Client: The target is archaeal translation initiation factor 1A: MAESSKKNKKGNRHSHNRPDEKIRLPKGEELFGIVDTRLGMGKSRIRCSDGKERICRVPGALKRRLWVRPNNIVIIKPWEYEGDRKGDILFNYTPIQIKWLKKEGHLKELLEQEEF

The starting antibody Fv, numbered sequentially along each chain, is: VH: QVQLVQSGAEVKKPGSSVKVSCKASGYTFTKYWTHWVRQAPGQGLEWMGIIRVSDNLKYYNQRFKGRVTITADESTSTAYMELSSLRSEDTAVYYCARQLFGDYEEDYWGQGTLVTVSS VL: DIVMTQTPLSLSVTPGQPASISCRSSQSVVDNLGDDDLHWYLQKPGQSPQLLIYKASNRASGVPDRFSGSGSGTDFTLKISRVEAEDVGVYYCMQDEFTPVTFGQGTKLEIK

Predicted structure:
């Protein structure tokens, strides 16, 4: 689990109203993404905050801890080769975290790409 | 070869604003993050915020409560940090630095800009 | 905010002797892939900070091998195997796994 070092092993009501909770954010070349469809074999089509669509997988080290579904907001890291089309999924945000990200304006470009 | 050159020292009155520039050279400015860190006289380092130029992704230290604005101009490879509603405790040396997130072996800092806030 | 606590806050060391600085974070700074996002900086007198160690144990470019970093999770150590006069300054640990990025208070190293 990406946040296994945090203490919230069971705290349902404790976690969603805590002030000052730190939220993991994209670093380096990482991007926000929204899961479009699951493709099987641990792969998903992700629409990324840089306007590109990528086929992304959960790396082996995270396979048992990280699951994604359509419309989840994730952190992805483009691959060194074919990075415009492929990447790794590194984190999956909770609904509370997504609300915070929207409030801070971090998802603006991603959500604008989904205009109906 | 990599260089971050900051604007010169400033003396400001309380309640005014300051905008410090940081001109980057020797690397692809848009591929990296630029941080702003300050240091009050005799004190430690305090992170103010960061920008990734390529997509204008910004994170701020909430201790400044929206007083800090970080921007970048790709055409001049220059980052800016603006701090408004200045107080005497904002007297510090302000640094820009390339990249504190991600995989890297190197880190580069500007020379620092002294901002003095006095009545 | 993640609090980074350094000990000691001041060191006076005879040249050629080892030095050790501890940094403790108020919560784990390990990322999803198991890397510790804990870094060490030196600020020499009158200079900008410079990176010494990144991700707990990796020496930055140009840093002498007498500097080493160790630890994981919440407990980290910077060691200087043989202190030299040029090592004088203030040492900071820093975490950038979570925003805001936070620094330790600093450890001032002086030559005795």
């Amino acid at each position: 689990m990406a946040e296994s070092s945090k203490k919230n092993k069971k705290g349902n009501r404790h976690s969603h109203n805590r002030p000052d909770e730190k939220i993991r954010l994209p670093k380096g070349e990482e991007l926000f993404g929204i899961v479009d469809t699951r493709l099987g074999m641990g792969k998903s089509r992700i629409r990324c905050s840089d306007g590109k669509e990528r086929i992304c997988r959960v790396p082996g080290a995270l396979k048992r801890r990280l699951w994604v579904r359509p419309n989840n907001i994730v952190i992805i890291k483009p691959w060194e080769y074919e990075g415009d089309r492929k990447g790794d999924i590194l984190f999956n945000y909770t609904p509370i975290q997504i609300k915070w990200l929207k409030k801070e304006g971090h998802l603006k470009e991603l959500l604008e790409q989904e205009e109906f | 070869q990599v260089q971050l050159v900051q604007s010169g020292a400033e003396v400001k009155k309380p309640g005014s604003s300051v905008k410090v520039s940081c001109k980057a050279s020797g690397y692809t400015f848009t591929k990296y993050w630029t941080h702003w860190v300050r240091q009050a006289p005799g004190q430690g380092l305090e992170w103010m915020g960061i920008i990734r130029v390529s997509d204008n992704l910004k994170y701020y230290n909430q201790r400044f409560k929206g007083r800090v604005t970080i921007t970048a101009d790709e055409s001049t490879s220059t980052a800016y940090m603006e701090l408004s509603s200045l107080r005497s405790e904002d007297t510090a040396v302000y640094y820009c630095a390339r990249q504190l997130f991600g995989d890297y072996e190197e880190d580069y800092w500007g020379q620092g800009t002294l901002v003095t806030v006095s009545s | 905010d993640i609090v980074m606590t350094q000990t000691p806050l001041s060191l006076s060391v005879t040249p050629g002797q080892p030095a050790s600085i501890s940094c403790r974070s108020s919560q784990s700074v390990v990322d999803n892939l198991g890397d510790d996002d804990l870094h060490w900086y030196l600020q020499k007198p009158g200079q900008s900070p410079q990176l010494l160690i990144y991700k707990a144990s990796n020496r930055a470019s140009g840093v002498p091998d007498r500097f080493s970093g160790s630890g994981s999770g919440t407990d980290f150590t910077l060691k200087i195997s043989r202190v030299e006069a040029e090592d004088v300054g203030v040492y900071y640990c820093m975490q950038d796994e979570f925003t805001p990025v936070t620094f330790g208070q600093g450890t001032k190293l002086e030559i005795k």

Consultant: Every structure and shift in binding discussed here is predicted, not measured.

Client: Would heavy-chain G102Y + light-chain E97T be a step backward for this binder?

Consultant: Yes, predicted binding worsens sharply. Light-chain E97 in CDR-L3 forms salt bridges with target R24 and K27, which neutral threonine cannot keep. Tyrosine also adds bulk in CDR-H3, where glycine only grazes target K27 and G28. The variant has no reliable pose, and either change could be responsible.

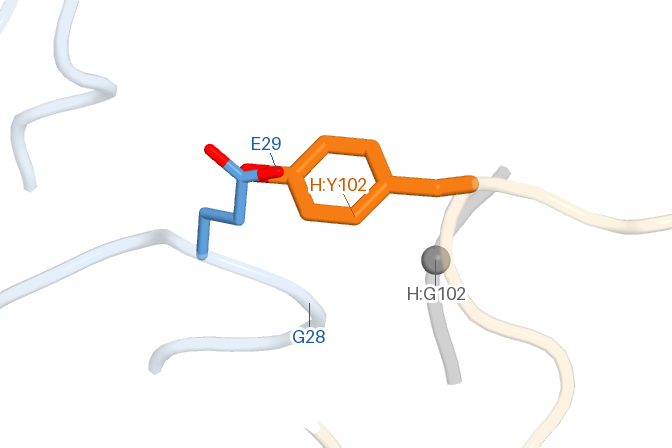
Heavy-chain G102Y overlaid on the earlier pose, with the old residue gray, the new one orange, and target G28 and E29 blue. The close-ups each come from a single predicted structure, whose polar contacts are dashed; a bond that most other predictions lack is treated as absent in the text.

Client: Gain, loss or no change from heavy-chain L57I + light-chain T99R?

Consultant: A large predicted loss. In the baseline, the CDR-H2 leucine rests against target F32 and the CDR-L3 threonine against target L25. A long, charged arginine may suit that hydrophobic spot poorly, but the new pose is uncertain and neither change is isolated.

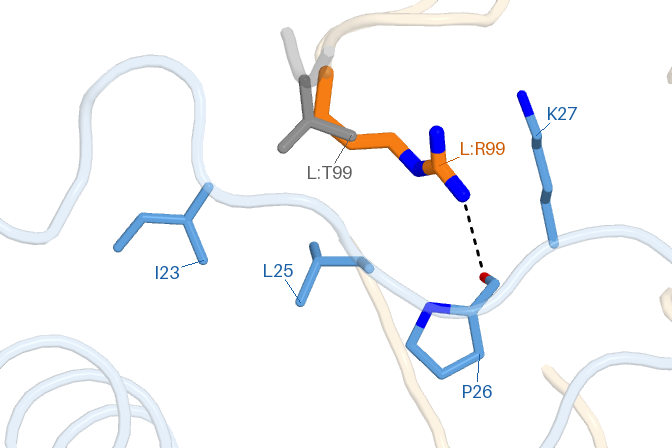
Light-chain T99R with target I23, L25, P26 and K27.

Client: Is the heavy-chain F101G + light-chain N32L variant predicted to bind more strongly?

Consultant: Yes, it appears to, and it becomes the baseline. In CDR-L1, asparagine's contact with target L62 and hydrogen bond to the target L90 backbone give way to leucine packing against target R24, L90 and F91. CDR-H3 loses the phenylalanine's contact with target K27, while heavy-chain D103 gains a salt bridge to target K77. Hydrophobic packing and a more flexible loop could both contribute.

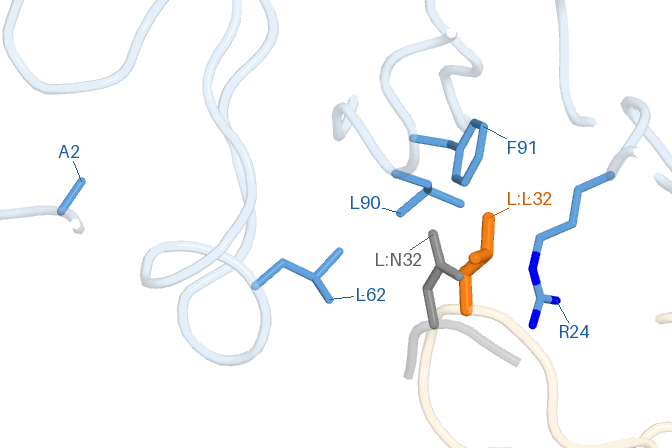
Light-chain N32L among target R24, L62, L90 and F91.

Client: What's the binding verdict on light-chain T99Q + P100W?

Consultant: Unfavorable: much weaker predicted binding. Both original CDR-L3 residues brush target K22, and the threonine also brushes target L25. Larger side chains may not fit, or losing proline may reshape the loop. No dependable pose emerges to settle it.

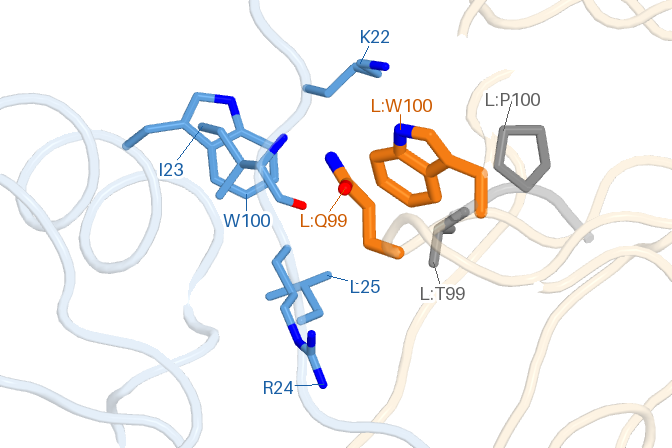
Light-chain T99Q + P100W with target K22 through L25 and W100.

Client: Is heavy-chain Y59V + light-chain P100S an improvement or a regression over the baseline?

Consultant: A large predicted regression. The CDR-H2 tyrosine lies against target L25 and H106 and hydrogen-bonds to the target P26 backbone. Valine lacks both its reach and its hydroxyl. The variant cannot be placed confidently, and losing the CDR-L3 proline may also matter.

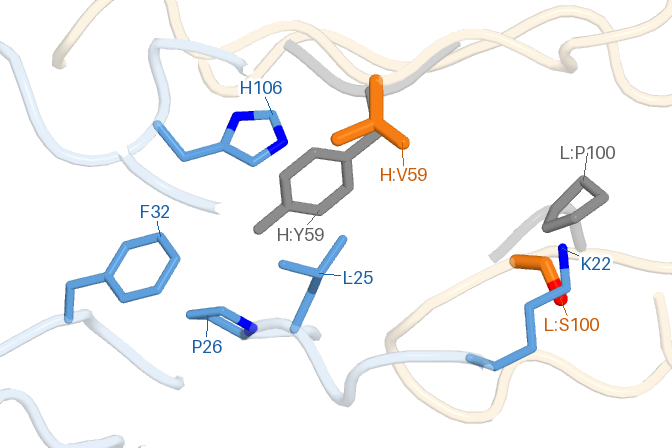
Heavy-chain Y59V + light-chain P100S on the earlier pose, near target K22, L25, P26 and H106.

Client: Does heavy-chain K58Q + Y59T favor binding or disfavor it?

Consultant: It strongly disfavors predicted binding, leaving no trustworthy pose. The lysine only skims target H106, so losing the tyrosine again is the likelier cause, though both designs that remove it carry a second change.

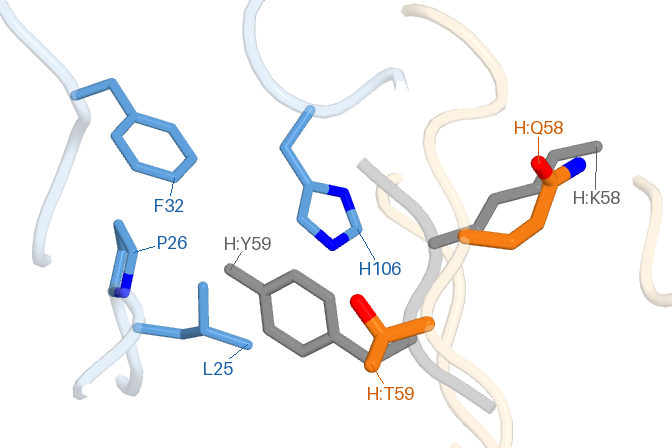
Heavy-chain K58Q + Y59T on the earlier pose, near target L25, P26, F32 and H106.

Client: Would heavy-chain R52D be a step backward?

Consultant: Yes, modelled binding worsens greatly. This CDR-H2 arginine hydrogen-bonds to the backbone of target G28 and E30. Aspartate cannot donate those bonds and brings negative charge toward an acidic loop, which plausibly explains why no clear pose remains.

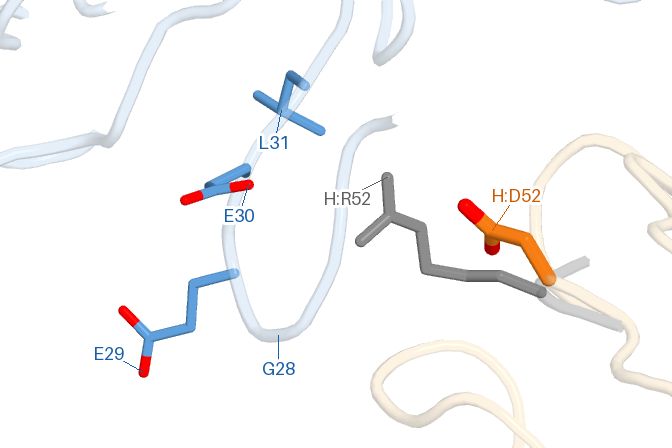
Heavy-chain R52D on the earlier pose, beside target G28 through L31.

Client: Gain, loss or no change from light-chain D96L?

Consultant: No real predicted change, so the baseline stays. Either residue at this CDR-L3 position only grazes target K27. That lysine gains a salt bridge from light-chain D31 and packing from light-chain D37, without evident net benefit.

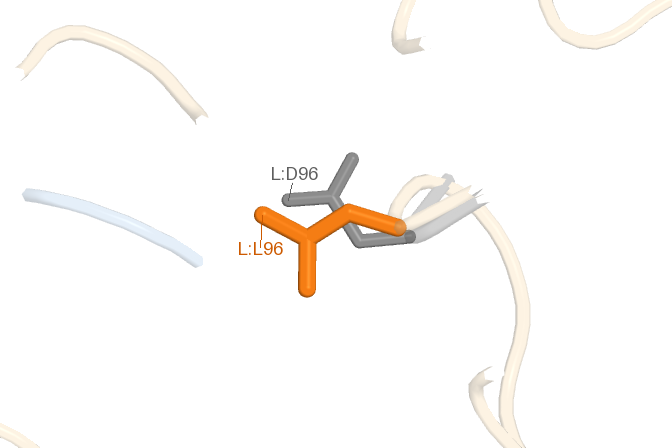
Light-chain D96L, with no target residue near enough to draw.

Client: Is heavy-chain W33Q + light-chain P100E predicted to bind more strongly?

Consultant: No, it is predicted to bind far more weakly. The CDR-H1 tryptophan sits against target G28 and hydrogen-bonds to its backbone, while the variant's placement is unresolved. Every design so far that replaces light-chain P100 fares badly, suggesting a role in loop shape without proving one.

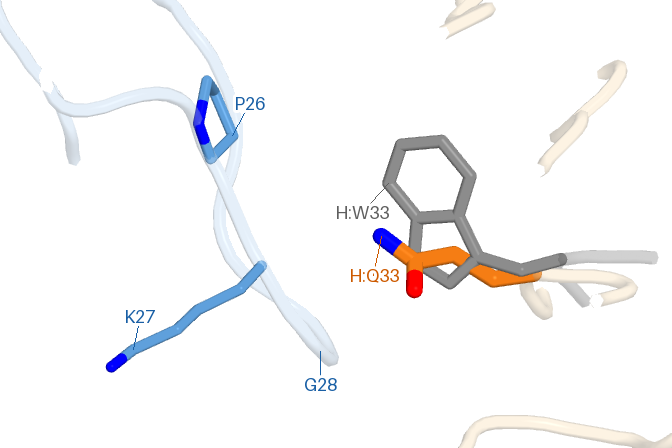
Heavy-chain W33Q beside target P26, K27 and G28.

Client: What's the binding verdict on light-chain E97W?

Consultant: Unfavorable: far weaker computed binding, with no credible pose. Tryptophan is bulky and cannot replace the salt bridges to target R24 and K27. This lone change supports the inference that this basic patch needs an acidic partner.

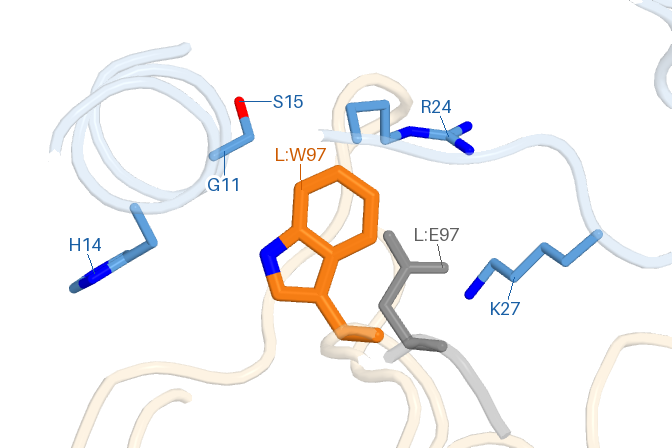
Light-chain E97W with target H14, S15, R24 and K27.

Client: Is heavy-chain W33I + light-chain T99A an improvement or a regression?

Consultant: A predicted improvement, and both changes join the baseline. Isoleucine gives up the hydrogen bond to target G28 and leans on target K27. Alanine packs against target L25 and makes a backbone-to-backbone hydrogen bond with target I23, perhaps because its small size permits a closer approach.

Elsewhere, heavy-chain Y60 takes over the target H106 contact from heavy-chain Y59, which also loses its bond to target P26. Heavy-chain L57 leaves target F32. Neither change can be credited alone.

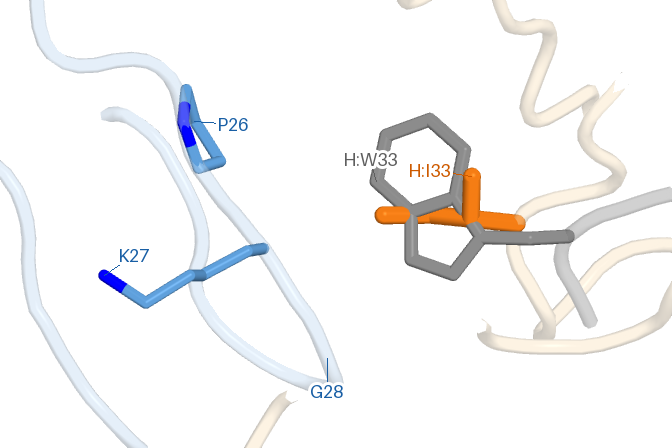
Heavy-chain W33I beside target P26, K27 and G28.

Client: Does heavy-chain S54P + light-chain F98H favor binding or disfavor it?

Consultant: It heavily disfavors predicted binding. The CDR-L3 phenylalanine covers target K22 and I23, whereas the more polar histidine keeps only K22. Proline loses serine's faint contact with target S49 and D50 and may distort CDR-H2. Heavy-chain L57 regains target F32, but heavy-chain Y60 loses target H106.

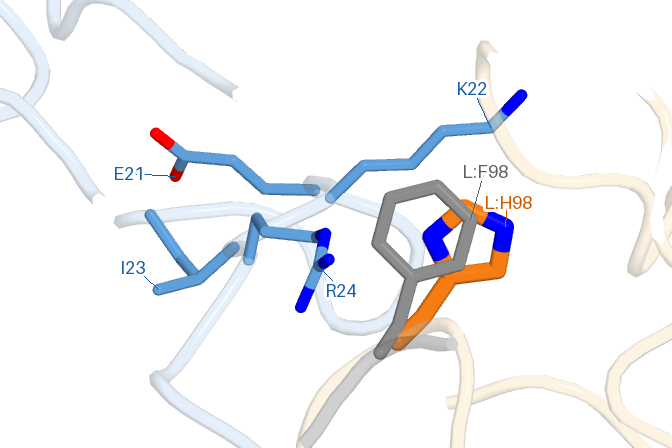
Light-chain F98H alongside target E21 through R24.

Client: Would heavy-chain S54R + Y104F be a step backward?

Consultant: No, the prediction is more like standing still, and neither is kept. Arginine reaches target D50 but sits near the like-charged target K52. In CDR-H3, phenylalanine loses tyrosine's hydrogen bond to target E29 while packing against it and target G28. These gains and costs may cancel.

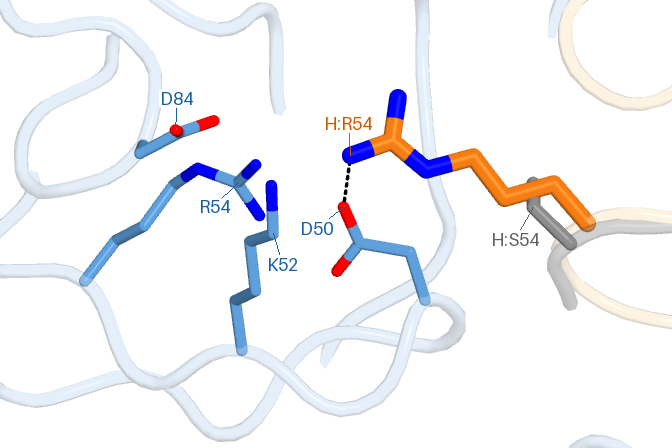
Heavy-chain S54R with target D50, K52, R54 and D84.

Client: Gain, loss or no change from heavy-chain K58E + light-chain L32I?

Consultant: A predicted loss. Isoleucine keeps target L62, trades target F91 for L90, and drops a backbone hydrogen bond to target R65. Glutamate swaps lysine's packing against target H106 for a backbone hydrogen bond.

Among other shifts, light-chain L33 leaves target L62 and heavy-chain Y104 loses its bond to target E29. New heavy-chain packing against target F32 and E109 apparently does not compensate.

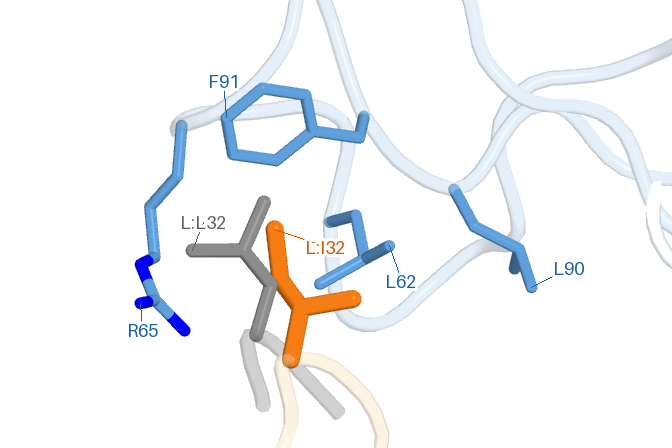
Light-chain L32I among target L62, R65, L90 and F91.

Client: Is heavy-chain R52H predicted to bind more strongly?

Consultant: No, it is expected to bind much more weakly, and its pose is uncertain. Histidine is probably too short to reproduce arginine's bonds to the backbone of target G28 and E30. Since it fares badly just as aspartate does, avoiding negative charge seems insufficient here.

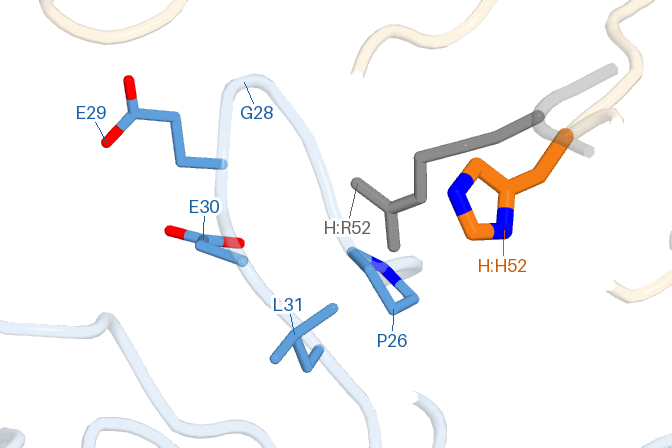
Heavy-chain R52H on the earlier pose, near target G28, E29 and E30.

Client: What's the binding verdict on heavy-chain S54L?

Consultant: Favorable: stronger predicted binding, so it is kept. Serine hardly reaches target S49 and D50, while leucine settles against D50. Arginine reaches it too, so leucine's advantage may be supplying that packing without a positive charge near target K52.

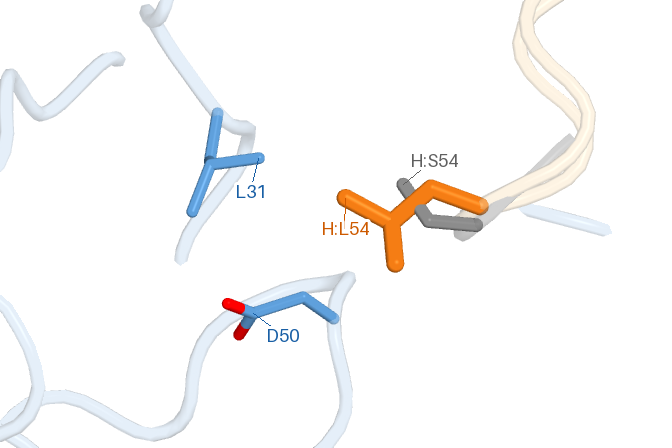
Heavy-chain S54L beside target L31 and D50.

Client: Which design is best overall?

Consultant: The one carrying heavy-chain W33I + S54L + F101G and light-chain N32L + T99A. It is predicted to bind far better than the start, with a confidently modelled interface.

Its sequence is: VH: QVQLVQSGAEVKKPGSSVKVSCKASGYTFTKYITHWVRQAPGQGLEWMGIIRVLDNLKYYNQRFKGRVTITADESTSTAYMELSSLRSEDTAVYYCARQLGGDYEEDYWGQGTLVTVSS VL: DIVMTQTPLSLSVTPGQPASISCRSSQSVVDLLGDDDLHWYLQKPGQSPQLLIYKASNRASGVPDRFSGSGSGTDFTLKISRVEAEDVGVYYCMQDEFAPVTFGQGTKLEIK

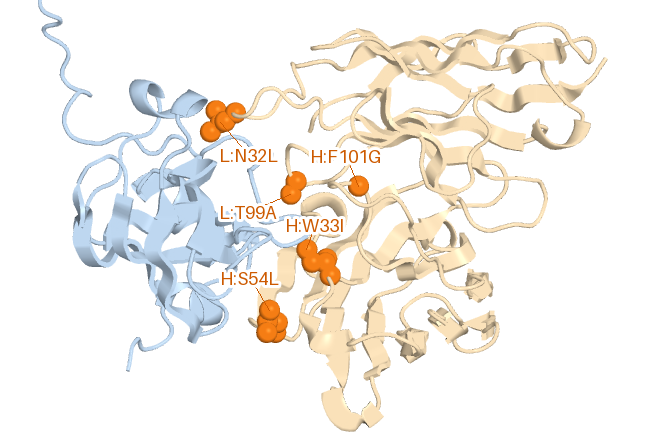
The whole final complex, with the target pale blue, the binder pale orange and side chains that differ from the start as orange spheres.

Client: What does this target want from a binder?

Consultant: The predictions favor a close fit along target K22 through E30. Its basic residues call for acids: light-chain E97 for target R24 and K27, and light-chain D37 for K27. The backbone at target G28 and E30 calls for a long hydrogen-bond donor, heavy-chain R52. Aromatics at light-chain F98 and heavy-chain Y59 together cover target K22, I23, L25 and W100.

Around that core, heavy-chain D103 pairs with target K77, while heavy-chain L57 and light-chain L33 meet target F32 and L62. Leucine at heavy-chain 54 helps on its own. Isoleucine at heavy-chain 33 with alanine at light-chain 99, and glycine at heavy-chain 101 with leucine at light-chain 32, are supported only as pairs.

The predictions argue most directly against replacing heavy-chain R52 or light-chain E97. From paired changes, they also discourage shrinking heavy-chain Y59, putting long side chains at light-chain 99, and giving up light-chain F98 or P100.